Client: Which surface of the target, an acyl carrier protein from Bacillota, does my 92-residue minibinder cover?

The target sequence is: MEFTNCVSNVASTCPELDLVHYQEILKENGIEWTSISLHEADVSQLDLQCVMALILGAVRIERFCEGVLQDFWEEGDIDLWLGRLQDLLSR

The starting design is: QKKKKKKKRFFYNAIRLYIIMFILLNPSSELAKELLEIIEKLESLSPEEQEKEFEELFKKYLEKVDEETKKKLKKIYKFLISLFKKFKKKIQ

A model of the two together, with the target as the first chain:
Amino acid sequence: MEFTNCVSNVASTCPELDLVHYQEILKENGIEWTSISLHEADVSQLDLQCVMALILGAVRIERFCEGVLQDFWEEGDIDLWLGRLQDLLSR
Amino acid sequence: QKKKKKKKRFFYNAIRLYIIMFILLNPSSELAKELLEIIEKLESLSPEEQEKEFEELFKKYLEKVDEETKKKLKKIYKFLISLFKKFKKKIQ
């Protein structure tokens, strides 16, 4: 899936984000690597690294649970996560 | 009505995600500012208008990046076009 490859490519070309360790990044911010915890995450205080870990985490769950990524889209989670990234990048 | 809103929002977010990933792969403050403004413009557009604006954006910025980045962008562009076609077909 090219979308998942795109997200993985960002992880590999931006080593300062340390996204190989996305599960640890999420855990340090109180977010478990589960669909429920990712859905419930409040991004208003998360930094760029953690929001990218959130997106990568969602992409990686799709490998085990077909359709969960579409659920994140339909529930508005991706919308909120991308909105936070835009805000962080505009600074 | 609900389905139509979902389809419109999905197109917008797919393009938005591509633009954000492009910014992250090519950290230029001038380019990033321009692309973020384009994202804001796209939100109010119809899916057909969003697709047209995205094609124009892709053509414009392909000329502004090196050959390695151009290869990455073409792969991502092909994926997004394929995704748009799948969504249009399913929702019709």

Consultant: It covers a helical, largely hydrophobic face that includes the target's Phe3, Cys6, Val10, Met52, Trp73 and Leu82, along with polar Asp79 and Gln86. The binder's first helix makes most of the contacts, helped by its second and fourth. All structures and binding outcomes here are computer predictions, not measurements.

Client: What do F10I, L17A and L36Y together do to target engagement?

Consultant: They probably weaken it greatly, leaving no reliable pose. Binder Phe10 and Leu17 originally rest against target Trp73, and binder Leu36 against target Gln86, Leu89 and Ser90. No single replacement can be blamed.

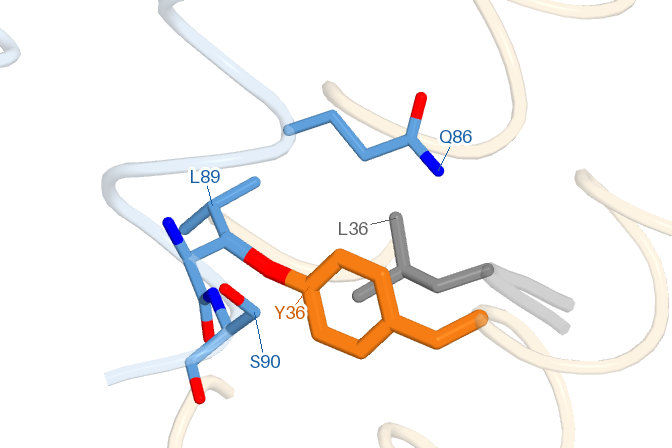
L36Y beside target Gln86, Leu89 and Ser90, with the old side chain gray, the new one orange and target residues blue. Dashes in these pictures mark polar contacts in a single prediction; only those that persist from model to model count as bonds in the text.

Client: Is a variant with Y12N, N13M and R16A a stronger or weaker candidate?

Consultant: Much weaker, the prediction suggests, with no dependable placement. Binder Asn13 and Arg16 both hydrogen-bond to target Asp79, which neither new side chain can do. That may matter, though Y12N also comes along.

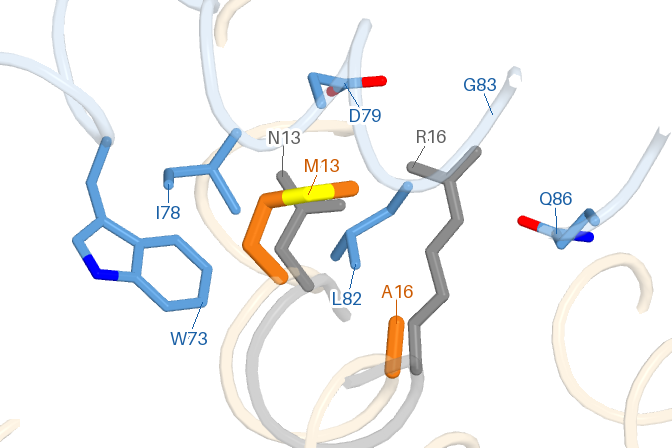
N13M and R16A laid onto the earlier pose, near target Trp73, Asp79 and Gln86.

Client: Suppose N13E is present. Does binding get poorer?

Consultant: Yes, it is predicted to be far poorer, and the pose becomes uncertain. Binder Asn13 fits against target Trp73 and Asp79. Glutamate is longer and plausibly repels that aspartate.

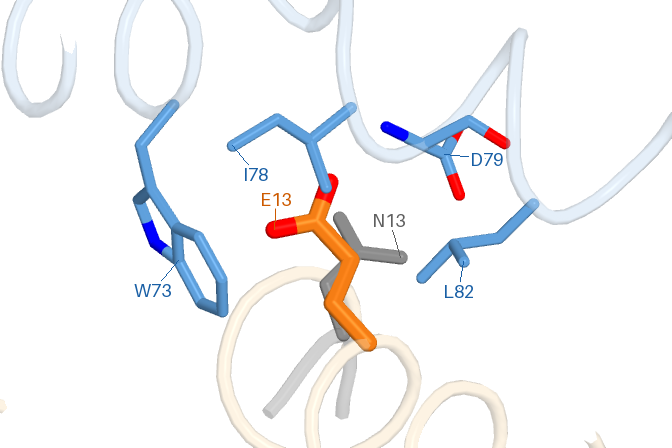
N13E near target Trp73, Asp79 and Leu82.

Client: True or false: with N13G, it no longer binds as well as the best design so far.

Consultant: True, by a wide predicted margin, with no convincing pose. Glycine gives up the side chain that meets target Trp73 and Asp79, and may loosen the binder's first helix.

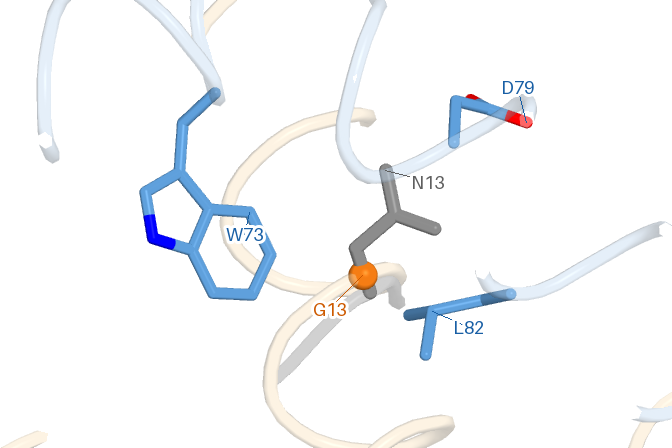
N13G laid onto the earlier pose, near target Trp73, Asp79 and Leu82.

Client: How does M21D affect engagement?

Consultant: It probably weakens it severely, and the binder's position is unresolved. Binder Met21 nestles among target Cys6, Val10 and Met52, where burying a charge is likely costly.

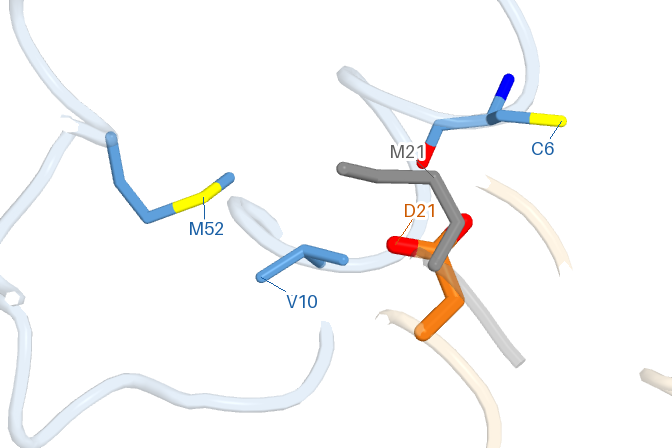
M21D beside target Cys6, Val10 and Met52.

Client: Does I39Q make a stronger or weaker candidate?

Consultant: A far weaker one in the prediction, without a trustworthy pose. Ile39, on the binder's second helix, touches only target Gln86, which hardly explains so large a drop.

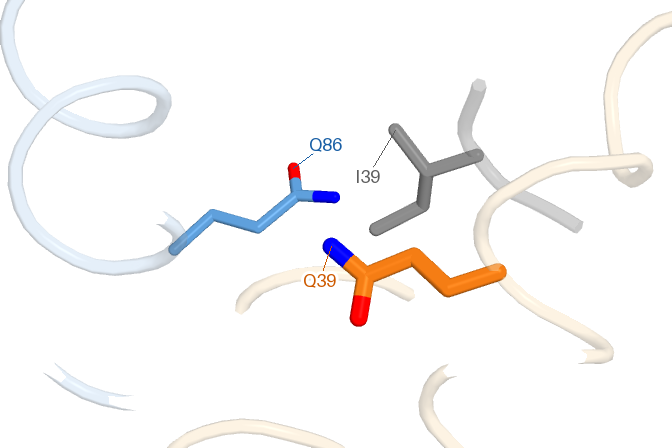
I39Q beside target Gln86.

Client: With R16Q, K72R and K75L, would binding be poorer?

Consultant: Yes, it is expected to be poorer, and the pose shifts. Binder Gln16 keeps arginine's contacts with target Leu82 and Gln86 but loses the salt bridge and backbone hydrogen bond to target Asp79. Binder Arg72 gains a salt bridge to target Glu16, while binder Leu75 only grazes the target. The Asp79 losses may contribute, but aren't isolated.

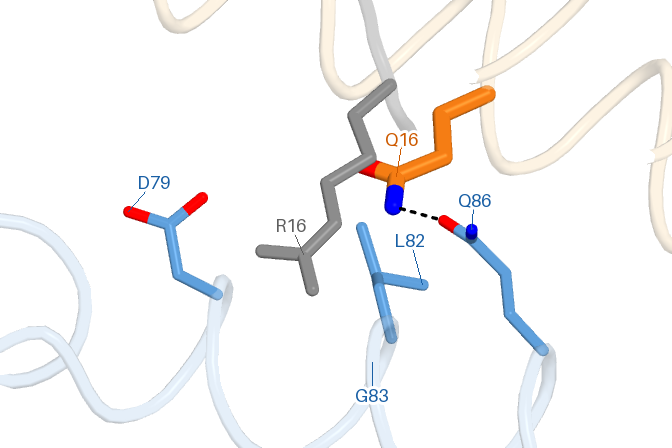
R16Q near target Asp79, Leu82 and Gln86.

Client: True or false: F79Q binds less well than the best design so far.

Consultant: False; predicted binding is about equal. On the binder's fourth helix, position 79 keeps target Glu2 and trades target Phe3 for Cys6, so this spot seems to tolerate a polar residue. The starting design stays.

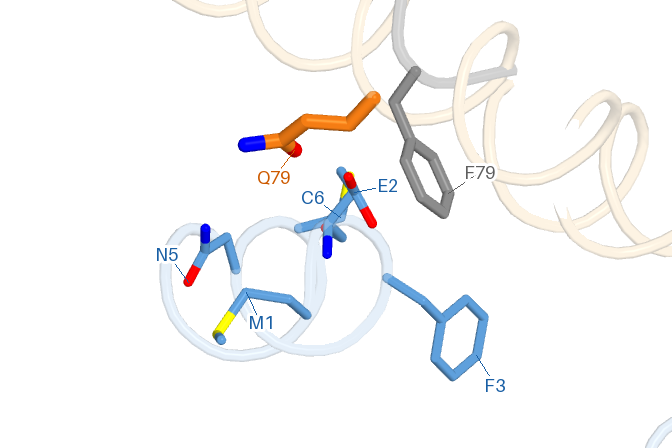
F79Q near target Glu2, Phe3 and Cys6.

Client: What do you predict for L17I?

Consultant: Probably weaker engagement. Binder Leu17 touches target Phe3, Trp73 and Leu82, whereas isoleucine misses Trp73. Branching near the backbone may fill this hydrophobic space less well.

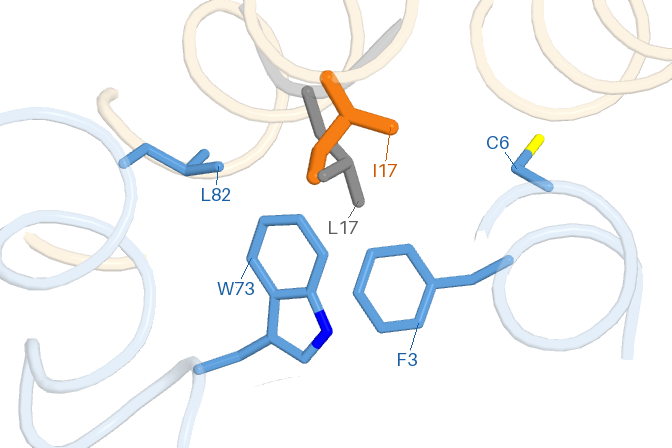
L17I among target Phe3, Trp73 and Leu82.

Client: Is the A14M variant stronger or weaker?

Consultant: Neither; its predicted binding looks equivalent. Binder Ala14 only brushes target Trp73, while methionine lies against both Trp73 and target Phe3. The extra contact brings no evident gain, so it isn't kept.

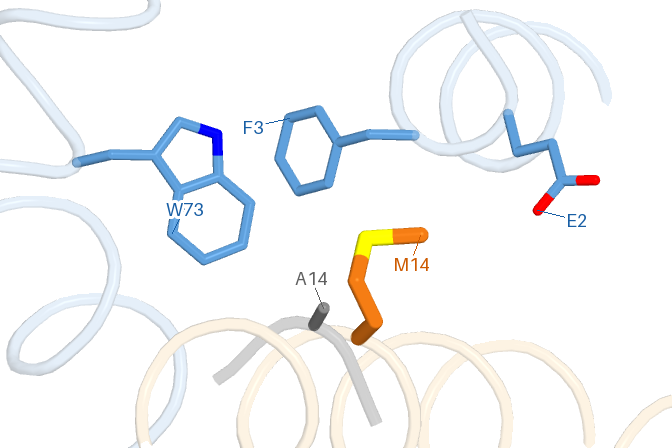
A14M near target Phe3 and Trp73.

Client: Suppose we have N13Q. Is it a poorer binder?

Consultant: Yes, much poorer by prediction, with no settled pose. Glutamine keeps the amide but adds a carbon, suggesting that the fit against target Trp73 and Asp79 depends on length as well as chemistry.

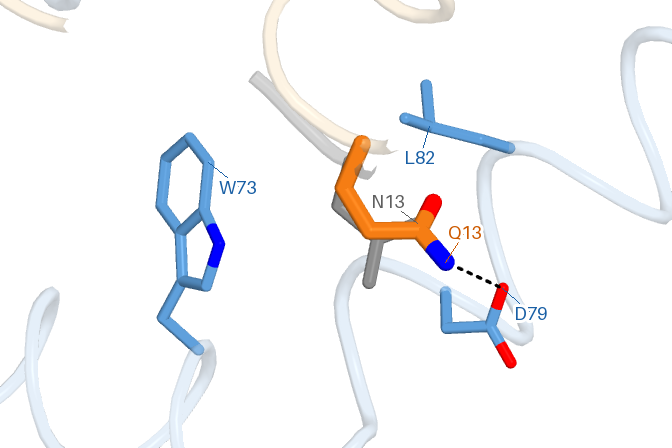
N13Q near target Trp73, Asp79 and Leu82.

Client: True or false: L17V falls short of the best design so far.

Consultant: True, it is expected to bind less well, and its placement is doubtful. Valine branches like isoleucine and is smaller, so it may underfill the space between target Phe3, Trp73 and Leu82.

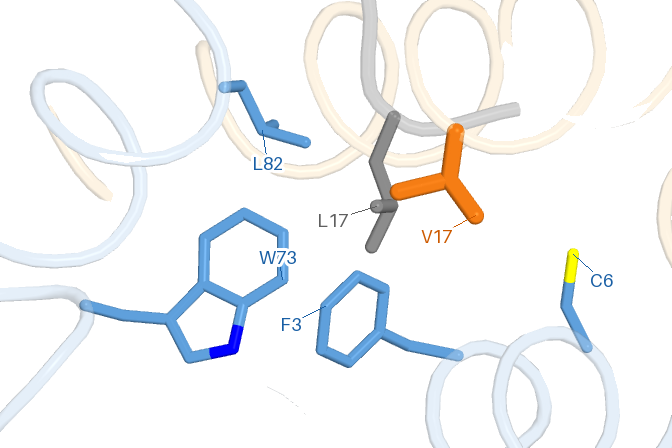
L17V among target Phe3, Trp73 and Leu82.

Client: What follows for engagement from R16H?

Consultant: Probably a steep decline, and no credible pose. Binder Arg16 spans target Asp79, Leu82 and Gln86. Histidine, shorter and mostly neutral, likely matches neither its reach nor its salt bridge.

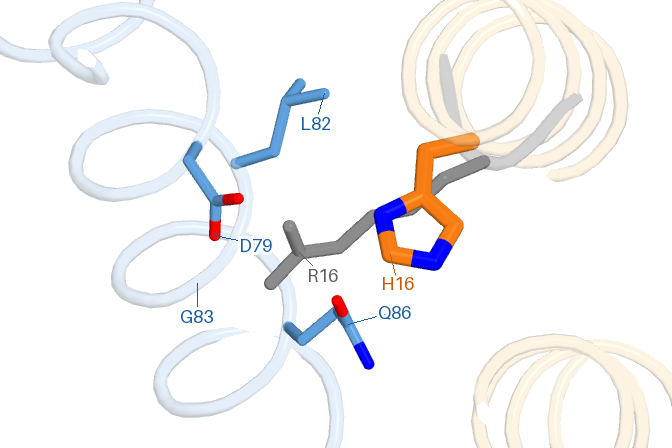
R16H laid onto the earlier pose, near target Asp79, Leu82 and Gln86.

Client: Would L17F be a stronger or weaker candidate?

Consultant: Stronger, the prediction suggests, and it becomes the best design so far. The ring keeps target Phe3 and Leu82, leaves Trp73 and reaches Cys6 and Val7, apparently filling the space better. Binder Tyr18 gains a hydrogen bond to the backbone of target Phe3, although binder Asn13 loses its bond to target Asp79.

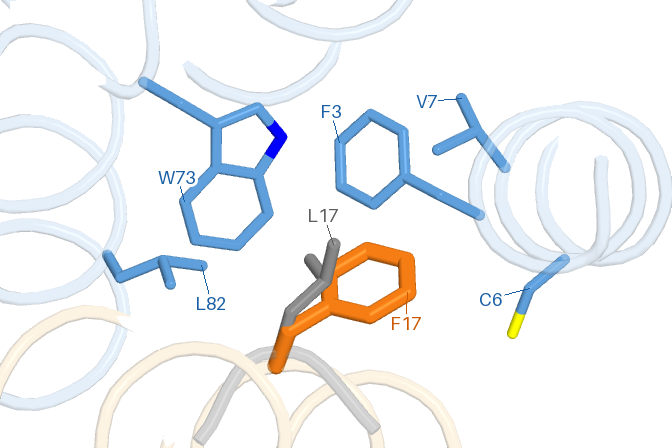
L17F among target Phe3, Cys6, Val7, Trp73 and Leu82.

Client: Suppose R16M, M21F and I39S are added. Does binding suffer?

Consultant: Yes, heavily in the prediction, with no clear pose. Binder Met16 cannot form a salt bridge with target Asp79, and binder Phe21 may crowd target Cys6, Val10 and Met52. Binder Ile39 now only skims target Gln86. Their separate effects are unknown.

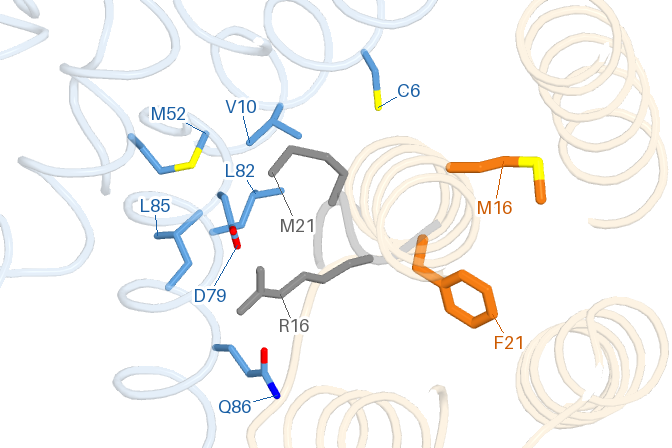
R16M and M21F laid onto the earlier pose, near target Val10, Met52, Asp79 and Gln86.

Client: True or false: with F10Y, F79Y and L83F, it binds less well than the best design so far.

Consultant: False; it is predicted to bind better, and all three are carried forward. Binder Tyr10 stays against target Trp73, binder Tyr79 extends from target Glu2 to Asn5 and Cys6, and binder position 83 still makes no steady contact. Binder Asn13 regains its bond to target Asp79, and binder Ser82 hydrogen-bonds to target Glu2. The credit belongs to the set.

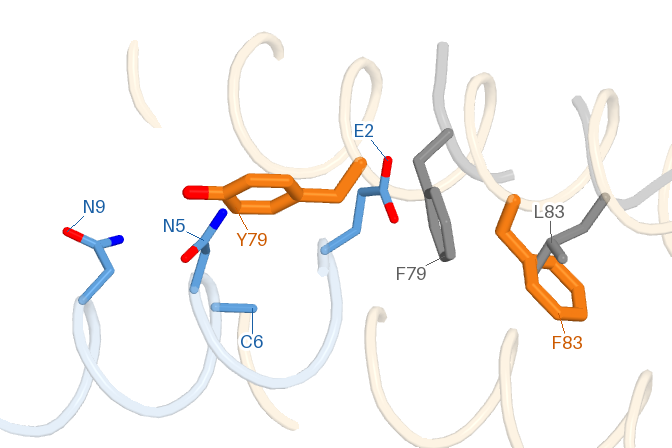
F79Y and L83F, with target Glu2, Asn5, Cys6 and Asn9.

Client: What is the consequence of Y18K?

Consultant: Probably much weaker engagement. Binder Tyr18 lies on target Cys6 and bonds to the backbone of target Phe3, while lysine holds no lasting contact. Binder Met21 also loses target Cys6, so the tyrosine may support neighboring packing.

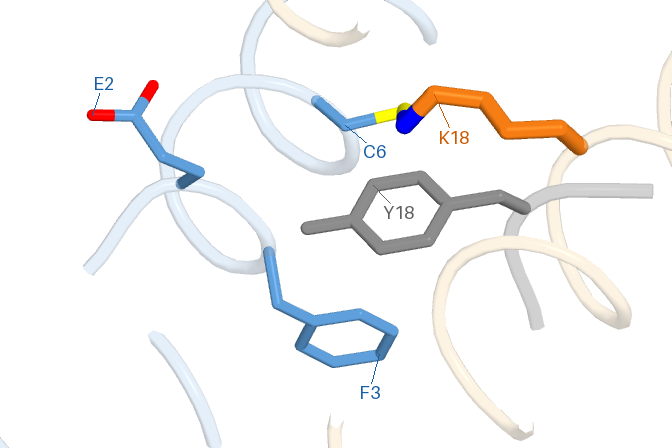
Y18K near target Glu2, Phe3 and Cys6.

Client: Do Y12N, N13T and E40H give a stronger or weaker candidate?

Consultant: Far weaker, as modelled. Binder Thr13 keeps the hydrogen bond to target Asp79 but trades target Leu82 for Ile78; binder positions 12 and 40 have little contact before or after. Binder Tyr18 loses its backbone bond to the target, and binder Leu36 leaves target Gln86 and Ser90. Which replacement is responsible is unclear.

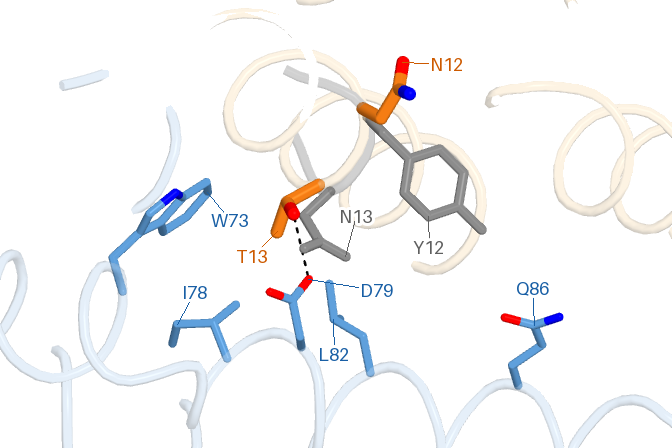
N13T and Y12N near target Trp73, Ile78, Asp79 and Gln86.

Client: With R9Y, does it become a poorer binder?

Consultant: Yes, a much poorer one is predicted. Binder Arg9 forms a salt bridge with target Asp79, whereas tyrosine finds no stable partner. The lost charge pairing is the likely cause.

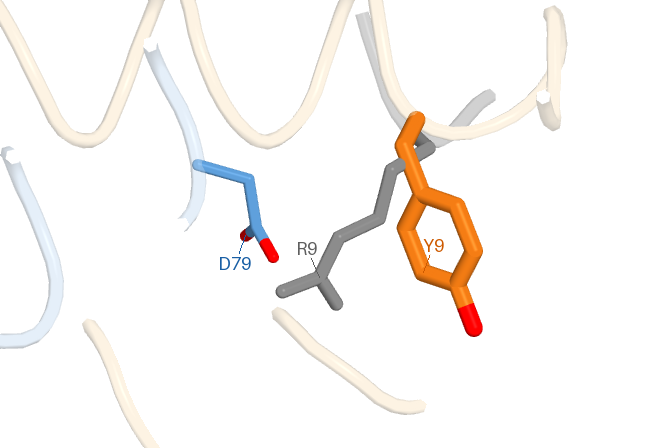
R9Y near target Asp79.

Client: Which design is best overall?

Consultant: The one carrying F10Y, L17F, F79Y and L83F. It has a confidently modelled interface and is predicted to bind far better than the start.

Its sequence is: QKKKKKKKRYFYNAIRFYIIMFILLNPSSELAKELLEIIEKLESLSPEEQEKEFEELFKKYLEKVDEETKKKLKKIYKYLISFFKKFKKKIQ

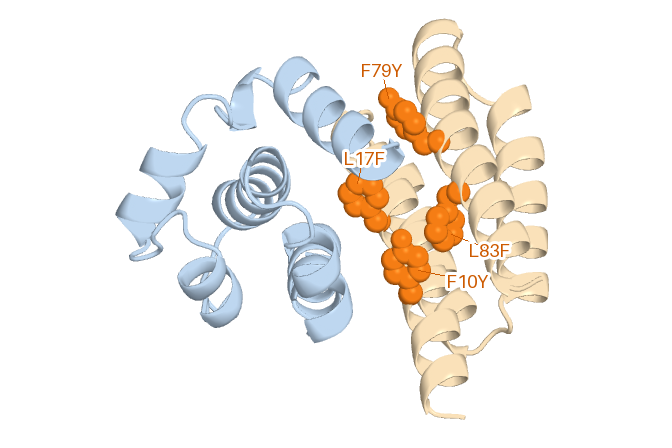
The final complex, with the target pale blue, the binder pale orange and side chains that differ from the start as orange spheres.

Client: What does this target want from a binder?

Consultant: The predictions favor surrounding target Asp79 with the binder's Arg9, Asn13 and Arg16: two long, positive side chains and one short amide. Beside them, they favor phenylalanine at binder position 17, tyrosine at 18 and hydrophobic methionine at 21, covering target Phe3, Cys6, Val7, Val10 and Met52. The binder's Ile20, Ile23, Leu24, Leu25 and Leu36 extend that nonpolar contact, and Ile39 is worth keeping despite touching little. The binder's Tyr10 on target Trp73, Tyr79 near target Glu2 and Phe83 are favored as a group.

The predictions argue against removing either arginine, lengthening or deleting the side chain at binder position 13, putting valine or isoleucine at 17, and introducing lysine at 18 or aspartate at 21.